The target is a SEA domain-containing protein from Ancylostoma, possibly just one domain of it: MLRLLYLLFVARTVLSCAPGTGNDIATMTLRTNSHHSYSNPYYYTSRVEQEMRKLFRAHNINYDPNFVRITTRGENDKLVVTVQAYSVDCGRAPDFMSKLRRQIGDLIQSGHVSCSNGMEFNV

The starting binder is a 118-residue nanobody: QVQLVETGGGLVQPGGSLKLSCAASGSISSIPAIGWYRQAPGKQRELVATMFNDGSILSEDSVKGRFTISRDNAKNTVYLQMNSLKPEDTAVYYCNAKEGEGELYDYWGQGTQVTVSS

Here is the predicted structure of the unmutated complex.
């Protein structure tokens, strides 16, 4: 009984989801309404990075660009932004990604997150 | 490969103005994104203003209405007009060009110091 309660308290230790602090890779796929061929991909990657940096600042989390890759691709003629975050703790990813989704809501229709630990969710 | 040289930094009083110049070693008219970042001591580098090849501009909220980015394609030069300067604008200002796809084609200048103090 007491050993089980002790393990439950230890299991509640919270780890940061900041890139470079964990062992997982998280991939966020952001679908936009913009046409792939007529869009400047650097506008979208710059906007996404700007909003990520704002979110990191608000939570006192250091943003290390060496652990984040932001790219674009076309999918069914739509522009898709892909964010890969390396060395993260995916256990905290849902809360962080929901906050990011709210900040970039003017850019995107939908988002999907998949994690190397098998976790997946929509935002 | 693009080389970028910033000029125009200096010391100015609050409320003052400065104009930064970024001279590029090649044509800037086809560069997908060119603009300005800044970094204050102990802080992360942040976007100030970037101009995209379709003419659109992205600016940090704290500088909107005070800073204006422009370019002169004949001189291969991008400018940052900074008005109503505040002490919190104190930083090293870097010119940045993004060419091709991905961050592997980021080019940075050496930076120019801007100091706003009373």
């Amino acid at each position: 009984m007491l050993r089980l309660l002790y393990l439950l308290f230890v299991a509640r230790t919270v780890l940061s989801c900041a890139p470079g602090t964990g062992n997982d890779i998280a991939t966020m796929t952001l679908r936009t309404n913009s046409h792939h061929s007529y869009s400047n991909p650097y506008y979208y990657t710059s906007r996404v990075e700007q909003e990520m940096r704002k979110l990191f600042r608000a939570h006192n989390i250091n943003y290390d660009p060496n652990f984040v890759r932001i790219t674009t691709r076309g999918e069914n003629d739509k522009l898709v932004v892909t964010v890969q975050a390396y060395s993260v703790d995916c256990g905290r990813a849902p809360d962080f990604m929901s906050k990011l989704r709210r900040q970039i809501g003017d850019l995107i229709q939908s988002g999907h997150v998949s994690c190397s630990n098998g976790m997946e969710f929509n935002v | 490969q693009v080389q970028l040289v910033e000029t125009g930094g200096g010391l100015v009083q609050p409320g003052g103005s400065l104009k930064l110049s970024c001279a590029a070693s090649g044509s800037i008219s086809s560069i997908p994104a060119i603009g300005w970042y800044r970094q204050a001591p102990g802080k992360q580098r942040e976007l100030v203003a970037t101009m995209f090849n379709d003419g659109s501009i992205l600016s940090e909220d704290s500088v909107k209405g005070r800073f204006t980015i422009s370019r002169d394609n004949a001189k291969n030069t991008v400018y940052l007009q900074m008005n109503s300067l505040k002490p919190e604008d104190t930083a090293v200002y870097y010119c940045n060009a993004k060419e091709g796809e991905g961050e592997l084609y980021d080019y940075w200048g050496q930076g120019t110091q801007v100091t706003v103090s009373s």

The site on the target is largely helical, offering tyrosines Y38, Y42, Y43 and Y44, polar S46 and Q50, and basic R47, R53, K54 and R57. Loops add S39, N40, Y63 and P65. The nanobody meets it with all three CDR loops and some framework, and its residues are numbered sequentially, without an antibody scheme. Every structure and every effect on binding described here is a computer prediction, not a measurement.

## Step 1: L58F

Problem: How does L58F, putting an aromatic ring in CDR2, compare with the start?

Solution: It ranks far lower. Leucine lies against target Y43, S46, R47 and Q50, whereas the phenylalanine variant cannot be placed reliably. A rigid ring may be too bulky for this stretch of helix.

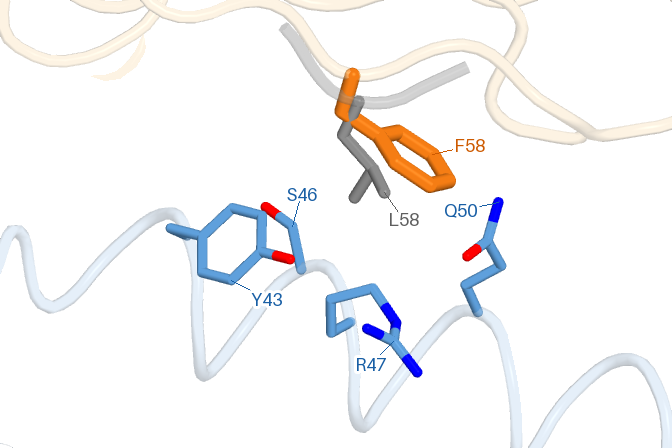
L58F is overlaid on the earlier pose near target Y43, S46, R47 and Q50, with the old side chain gray, the new orange and the target blue. Only one of the repeated predictions is pictured each time, with dashes for its possible hydrogen bonds; the text counts only contacts that most of the models share.

## Step 2: P32M

Problem: What comes of P32M, trading a CDR1 proline for flexible methionine?

Solution: The variant ranks higher and becomes the best design so far. Methionine keeps proline's backbone hydrogen bond to target N40 and its packing on Y42, and also packs against N40. In CDR3, L104 and the backbone of Y105 now engage target Y42, while some framework contacts loosen. A longer, more adaptable side chain may let the loops settle around that tyrosine.

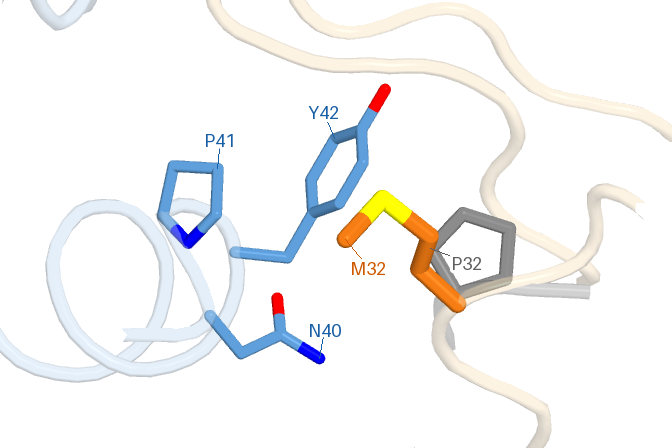
P32M is shown with target N40, P41 and Y42.

## Step 3: K98P/G100A/E103L

Problem: With M32 in place, how does CDR3 take K98P/G100A/E103L?

Solution: The design ranks much lower, with no dependable pose. Before, binder K98 packed on target Y42, G100 grazed it and the backbone of E103 hydrogen-bonded to it. Proline and alanine both restrict the backbone and might distort the loop, but no swap can be blamed individually.

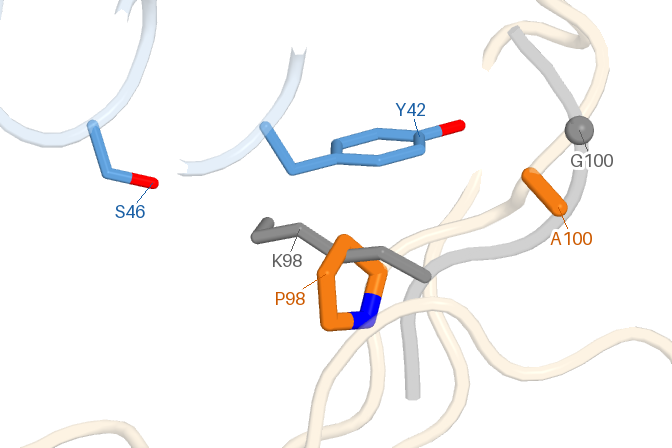
K98P and G100A appear beside target Y42 and S46.

## Step 4: F52Y

Problem: What does F52Y, adding a hydroxyl in CDR2, do?

Solution: The ranking holds about level, so F52 stays. Both rings pack on target Y42 and Y43, and tyrosine also touches N40 and hydrogen-bonds to S46. Binder Q44 gains a hydrogen bond to target R53, while M32 stops packing on N40. New contacts need not bring a net gain.

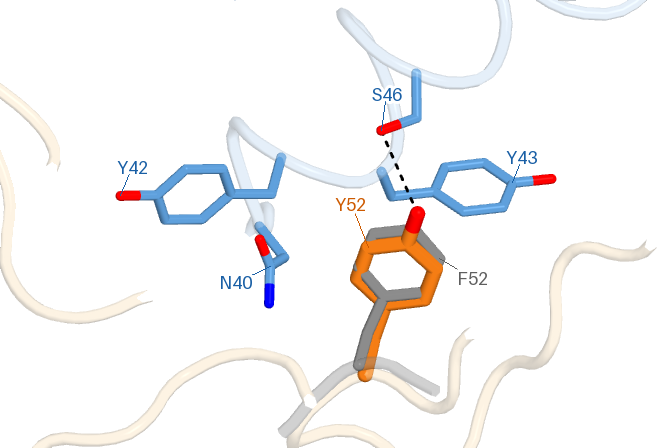
F52Y is shown among target N40, Y42, Y43 and S46.

## Step 5: L58F

Problem: How does L58F fare on the design carrying M32?

Solution: Again it ranks far lower. Leucine's fit against target S46, R47 and Q50 gives way to an uncertain binding mode, so the CDR1 change apparently makes no room for the ring.

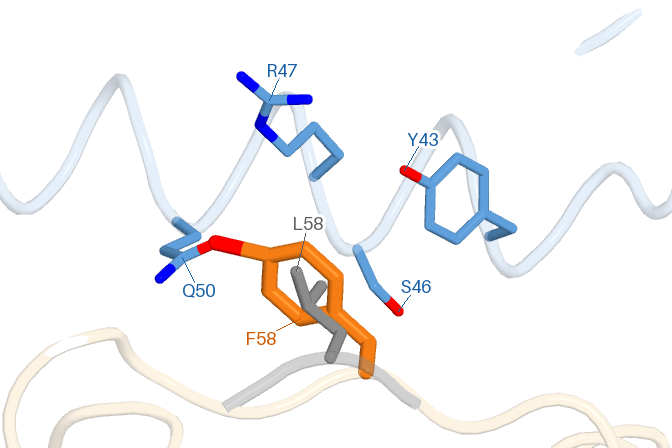
L58F appears with target Y43, S46, R47 and Q50.

## Step 6: S56N

Problem: Where does S56N, a slightly longer polar residue in CDR2, leave the design?

Solution: It ranks higher, and the best design so far now carries M32 and N56. Serine only brushed target Y43, but asparagine packs against it, plausibly thanks to its extra reach. Binder F52 and D54 take over from M32 in packing on target N40, and binder Q44 hydrogen-bonds to target R53.

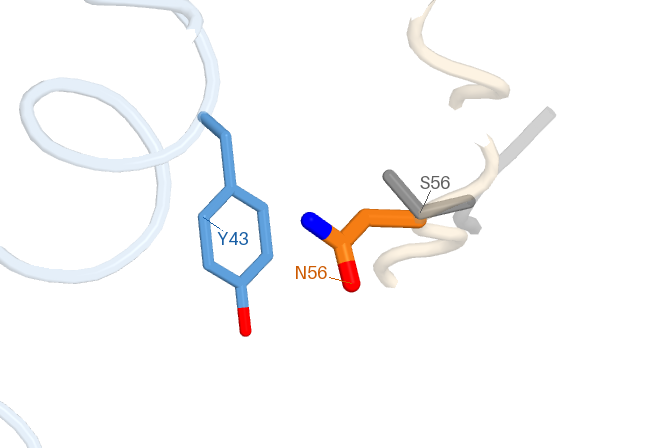
S56N is shown next to target Y43.

## Step 7: L58F

Problem: With N56 nearby, what happens to L58F?

Solution: This version also ranks far lower. Leucine still rested on target S46, R47 and Q50, and phenylalanine leaves the pose unresolved. The same result in three backgrounds suggests a local shape requirement.

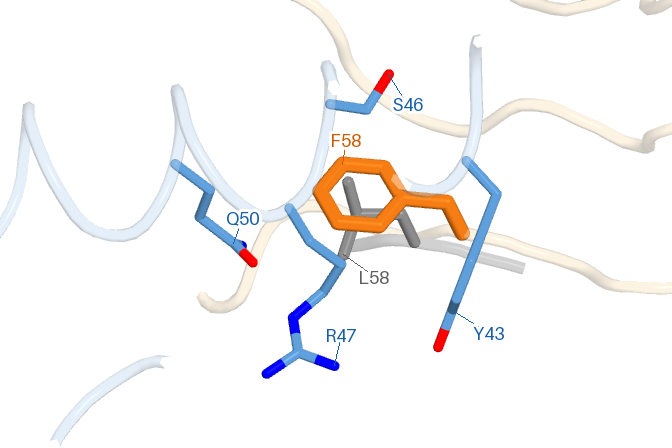
L58F is drawn against target Y43, S46, R47 and Q50.

## Step 8: N56R

Problem: What about N56R, bringing a long, positive side chain to CDR2?

Solution: The ranking is essentially unchanged, and N56 remains. Arginine packs on target Y43 as asparagine did, while packing on target N40 shifts from binder F52 and D54 back to M32. The added length and charge find no new partner.

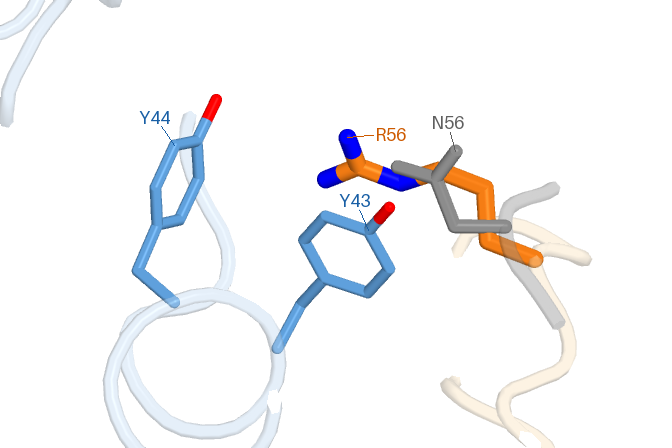
N56R appears with target Y43 and Y44.

## Step 9: M32H/L58W/L104F

Problem: How does M32H/L58W/L104F, placing a ring in each CDR, turn out?

Solution: It ranks far lower and has no trustworthy pose. Binder M32 had contacted target N40, P41 and Y42, L58 had lain along the helix, and L104 had packed on Y42. Tryptophan at 58 is a reasonable suspect given phenylalanine's results, though it is not tested alone.

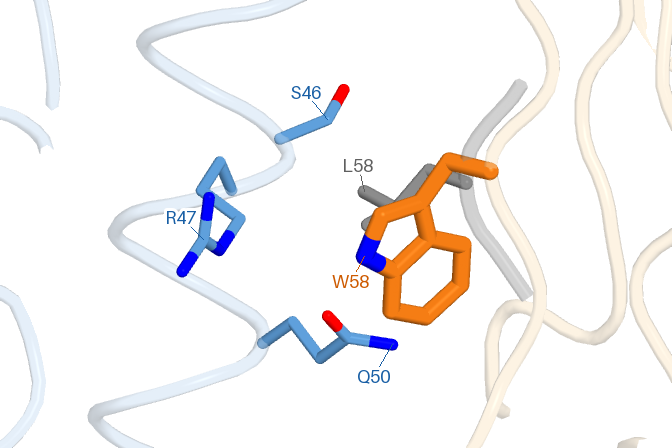
L58W is overlaid on the earlier pose beside target S46, R47 and Q50.

## Step 10: F52W/N53L/N56H

Problem: What follows from reworking CDR2 with F52W/N53L/N56H?

Solution: The result ranks far lower, and its placement is unclear. Binder F52 had packed on target N40, Y42 and Y43, N53 had hydrogen-bonded to N40, and N56 had leaned on Y43. Leucine's side chain cannot make that bond, and the larger rings may crowd the tyrosines. These effects cannot be separated.

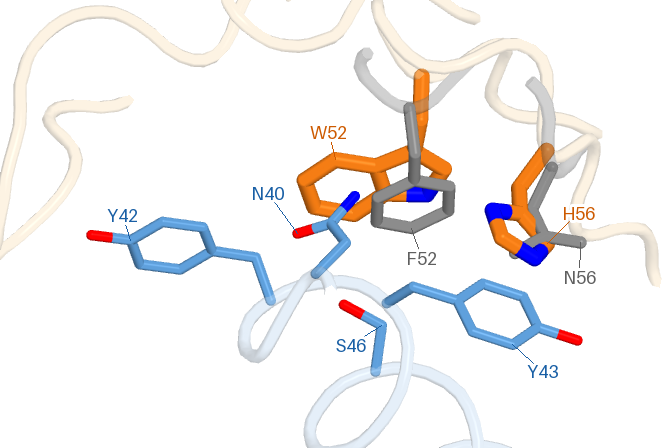
F52W and N56H are shown with target N40, Y42, Y43 and S46.

## Step 11: M32P/N53D/N56S

Problem: How does M32P/N53D/N56S, restoring two starting residues and adding an acid to CDR2, compare?

Solution: It ranks much lower. Aspartate keeps the hydrogen bond to target N40, but proline no longer touches P41 and serine has no steady contact with Y43. Binder D54 also leaves target N40, and the backbone of E99 loses its bond to Y42, although A33 gains packing there. Undoing two earlier gains probably contributes, leaving aspartate's own effect unknown.

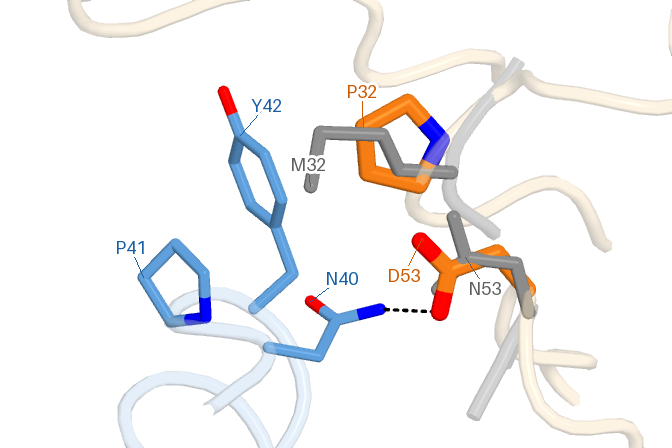
M32P and N53D appear near target N40, P41 and Y42.

## Step 12: F52M/D54K/E99Y

Problem: What is the effect of F52M/D54K/E99Y, spanning CDR2 and CDR3?

Solution: The variant ranks far lower, without a convincing pose. The swaps remove the ring that met target Y42 and Y43, reverse a charge beside N40, and replace a residue whose backbone bonded to Y42. Lost aromatic packing or added positive charge near a basic helix could each matter.

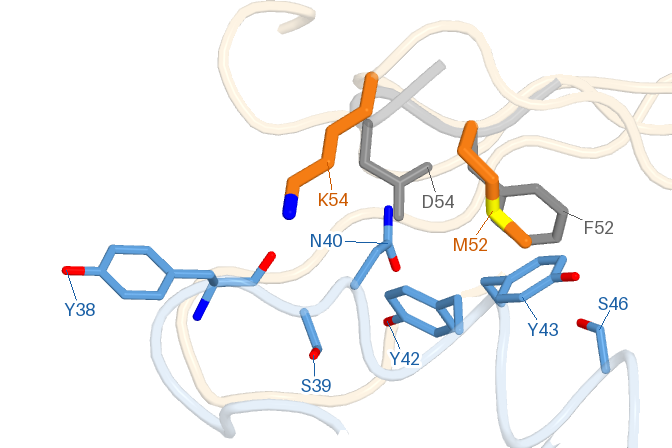
F52M and D54K are overlaid on the earlier pose by target Y38, S39, N40, Y42, Y43 and S46.

## Step 13: F52Y/E99I/L104I

Problem: How does F52Y/E99I/L104I, pairing a CDR2 tyrosine with two CDR3 isoleucines, do?

Solution: It ranks higher, and all three swaps join the best design so far. Binder Y52 retains phenylalanine's packing and adds a hydrogen bond to target S46. I104 packs on target Y42 as leucine did, and L58 regains Y43. I99 makes no steady target contact, giving up glutamate's backbone bond to Y42. Since F52Y alone was neutral earlier, its value may depend on the surrounding residues.

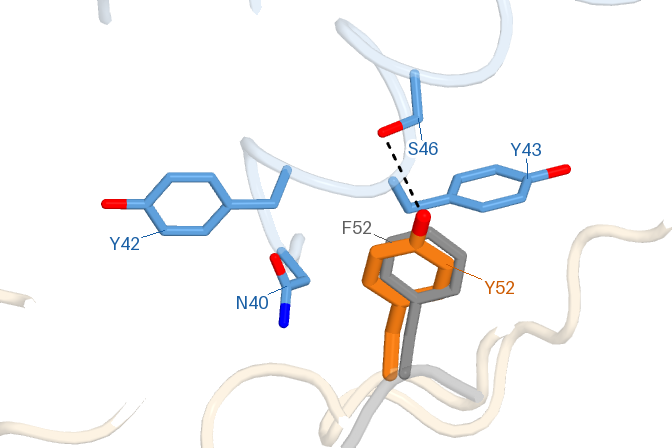
F52Y is drawn with target N40, Y42, Y43 and S46.

## Step 14: Y52F

Problem: What happens when Y52F removes the hydroxyl but leaves both isoleucines?

Solution: The design ranks far lower. Phenylalanine still packs on target Y42 and Y43 and touches S46, but loses the hydrogen bond to S46 and the contact with N40. This isolates the hydroxyl as important in this background, perhaps because it anchors the ring.

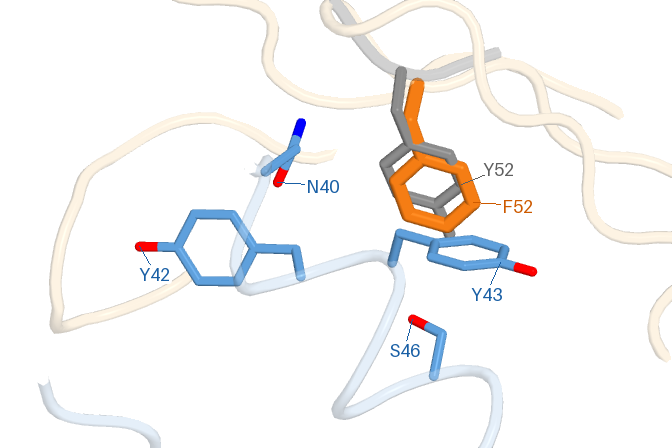
Y52F is shown among target N40, Y42, Y43 and S46.

## Step 15: N56R

Problem: How does N56R behave on the design with Y52, I99 and I104?

Solution: This time it ranks lower. Arginine keeps asparagine's packing on target Y43 and extends to Y44. The contacts do not explain the drop from a swap that was neutral before.

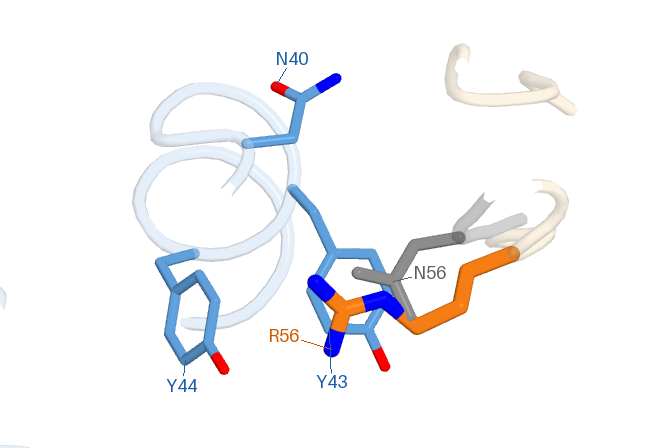
N56R appears beside target N40, Y43 and Y44.

## Step 16: Y52F/N56R/E101D

Problem: What does Y52F/N56R/E101D give, with a shorter acid in CDR3 joining two familiar swaps?

Solution: The combination ranks lower. The hydrogen bond to target S46 disappears, binder D54 lets go of target N40, and L58 leaves Y43, though R56 still packs there. Neither acid at binder position 101 holds a steady contact. The drop is smaller than for Y52F alone, so the effects do not appear simply to add.

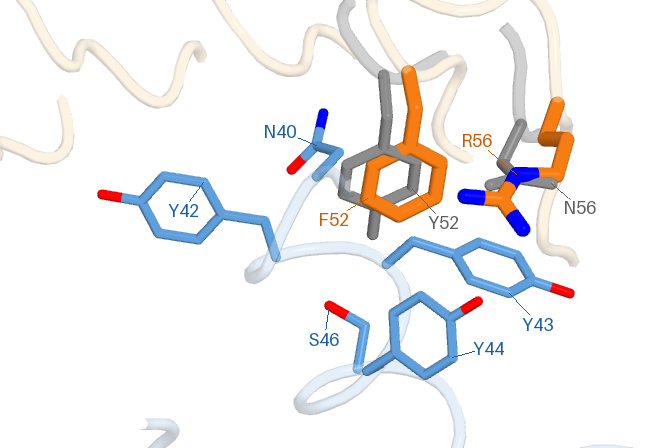
Y52F and N56R are shown with target N40, Y42, Y43, Y44 and S46.

## Step 17: N56S

Problem: Where does N56S, returning this CDR2 position to serine, land?

Solution: It ranks lower. Serine does pack on target Y43 here, but binder D54 loses its packing and hydrogen bond with target N40. As in step 6, asparagine seems to help its neighbour reach that loop.

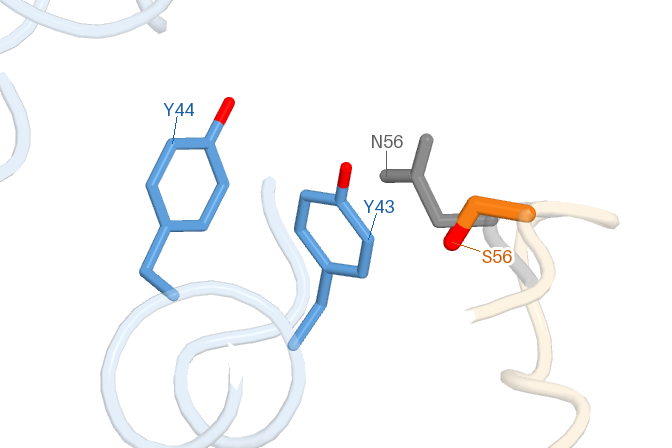
N56S is drawn near target Y43 and Y44.

## The design and the site

The best design overall comes from step 13 and carries P32M/F52Y/S56N/E99I/L104I: QVQLVETGGGLVQPGGSLKLSCAASGSISSIMAIGWYRQAPGKQRELVATMYNDGNILSEDSVKGRFTISRDNAKNTVYLQMNSLKPEDTAVYYCNAKIGEGEIYDYWGQGTQVTVSS

It ranks far higher than the start, and its predicted interface is moderately confident.

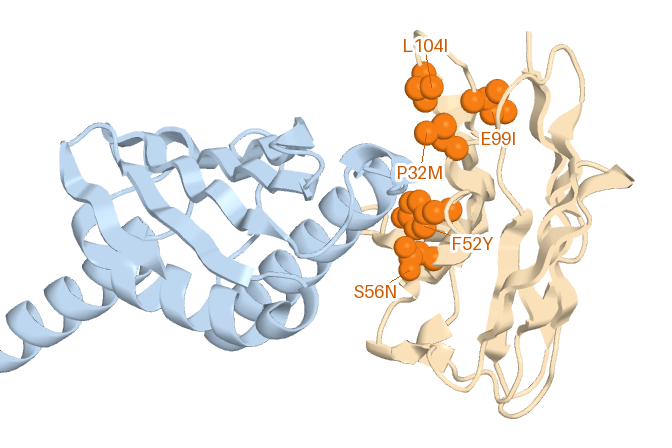
The final complex shows the target in pale blue and the binder in pale orange, with side chains that differ from the start as orange spheres.

The predictions favor a binder that surrounds target Y42 and Y43. Methionine at 32 outranks proline and packs on Y42 alongside the binder's K98 and I104. Position 52 needs tyrosine in the final background, its ring meeting both target tyrosines and its hydroxyl bonding to S46. At 56, mid-sized asparagine is preferred to serine or arginine, and at 58, leucine suits the helix face from Y43 to Q50.

Polar contacts complete the modelled interface, though they are not tested singly. Binder N53, D54 and the backbone of M32 hydrogen-bond to target N40, and the backbone of S59 to Q50. In the framework, Q44 bonds to target R53 and Y63, while E60 and D61 form salt bridges with target R57 and K54.

Above all, the predictions argue against an aromatic ring at binder position 58, and against removing the hydroxyl at 52 once I99 and I104 are present. They also favor rechecking a swap whenever the rest of the design changes.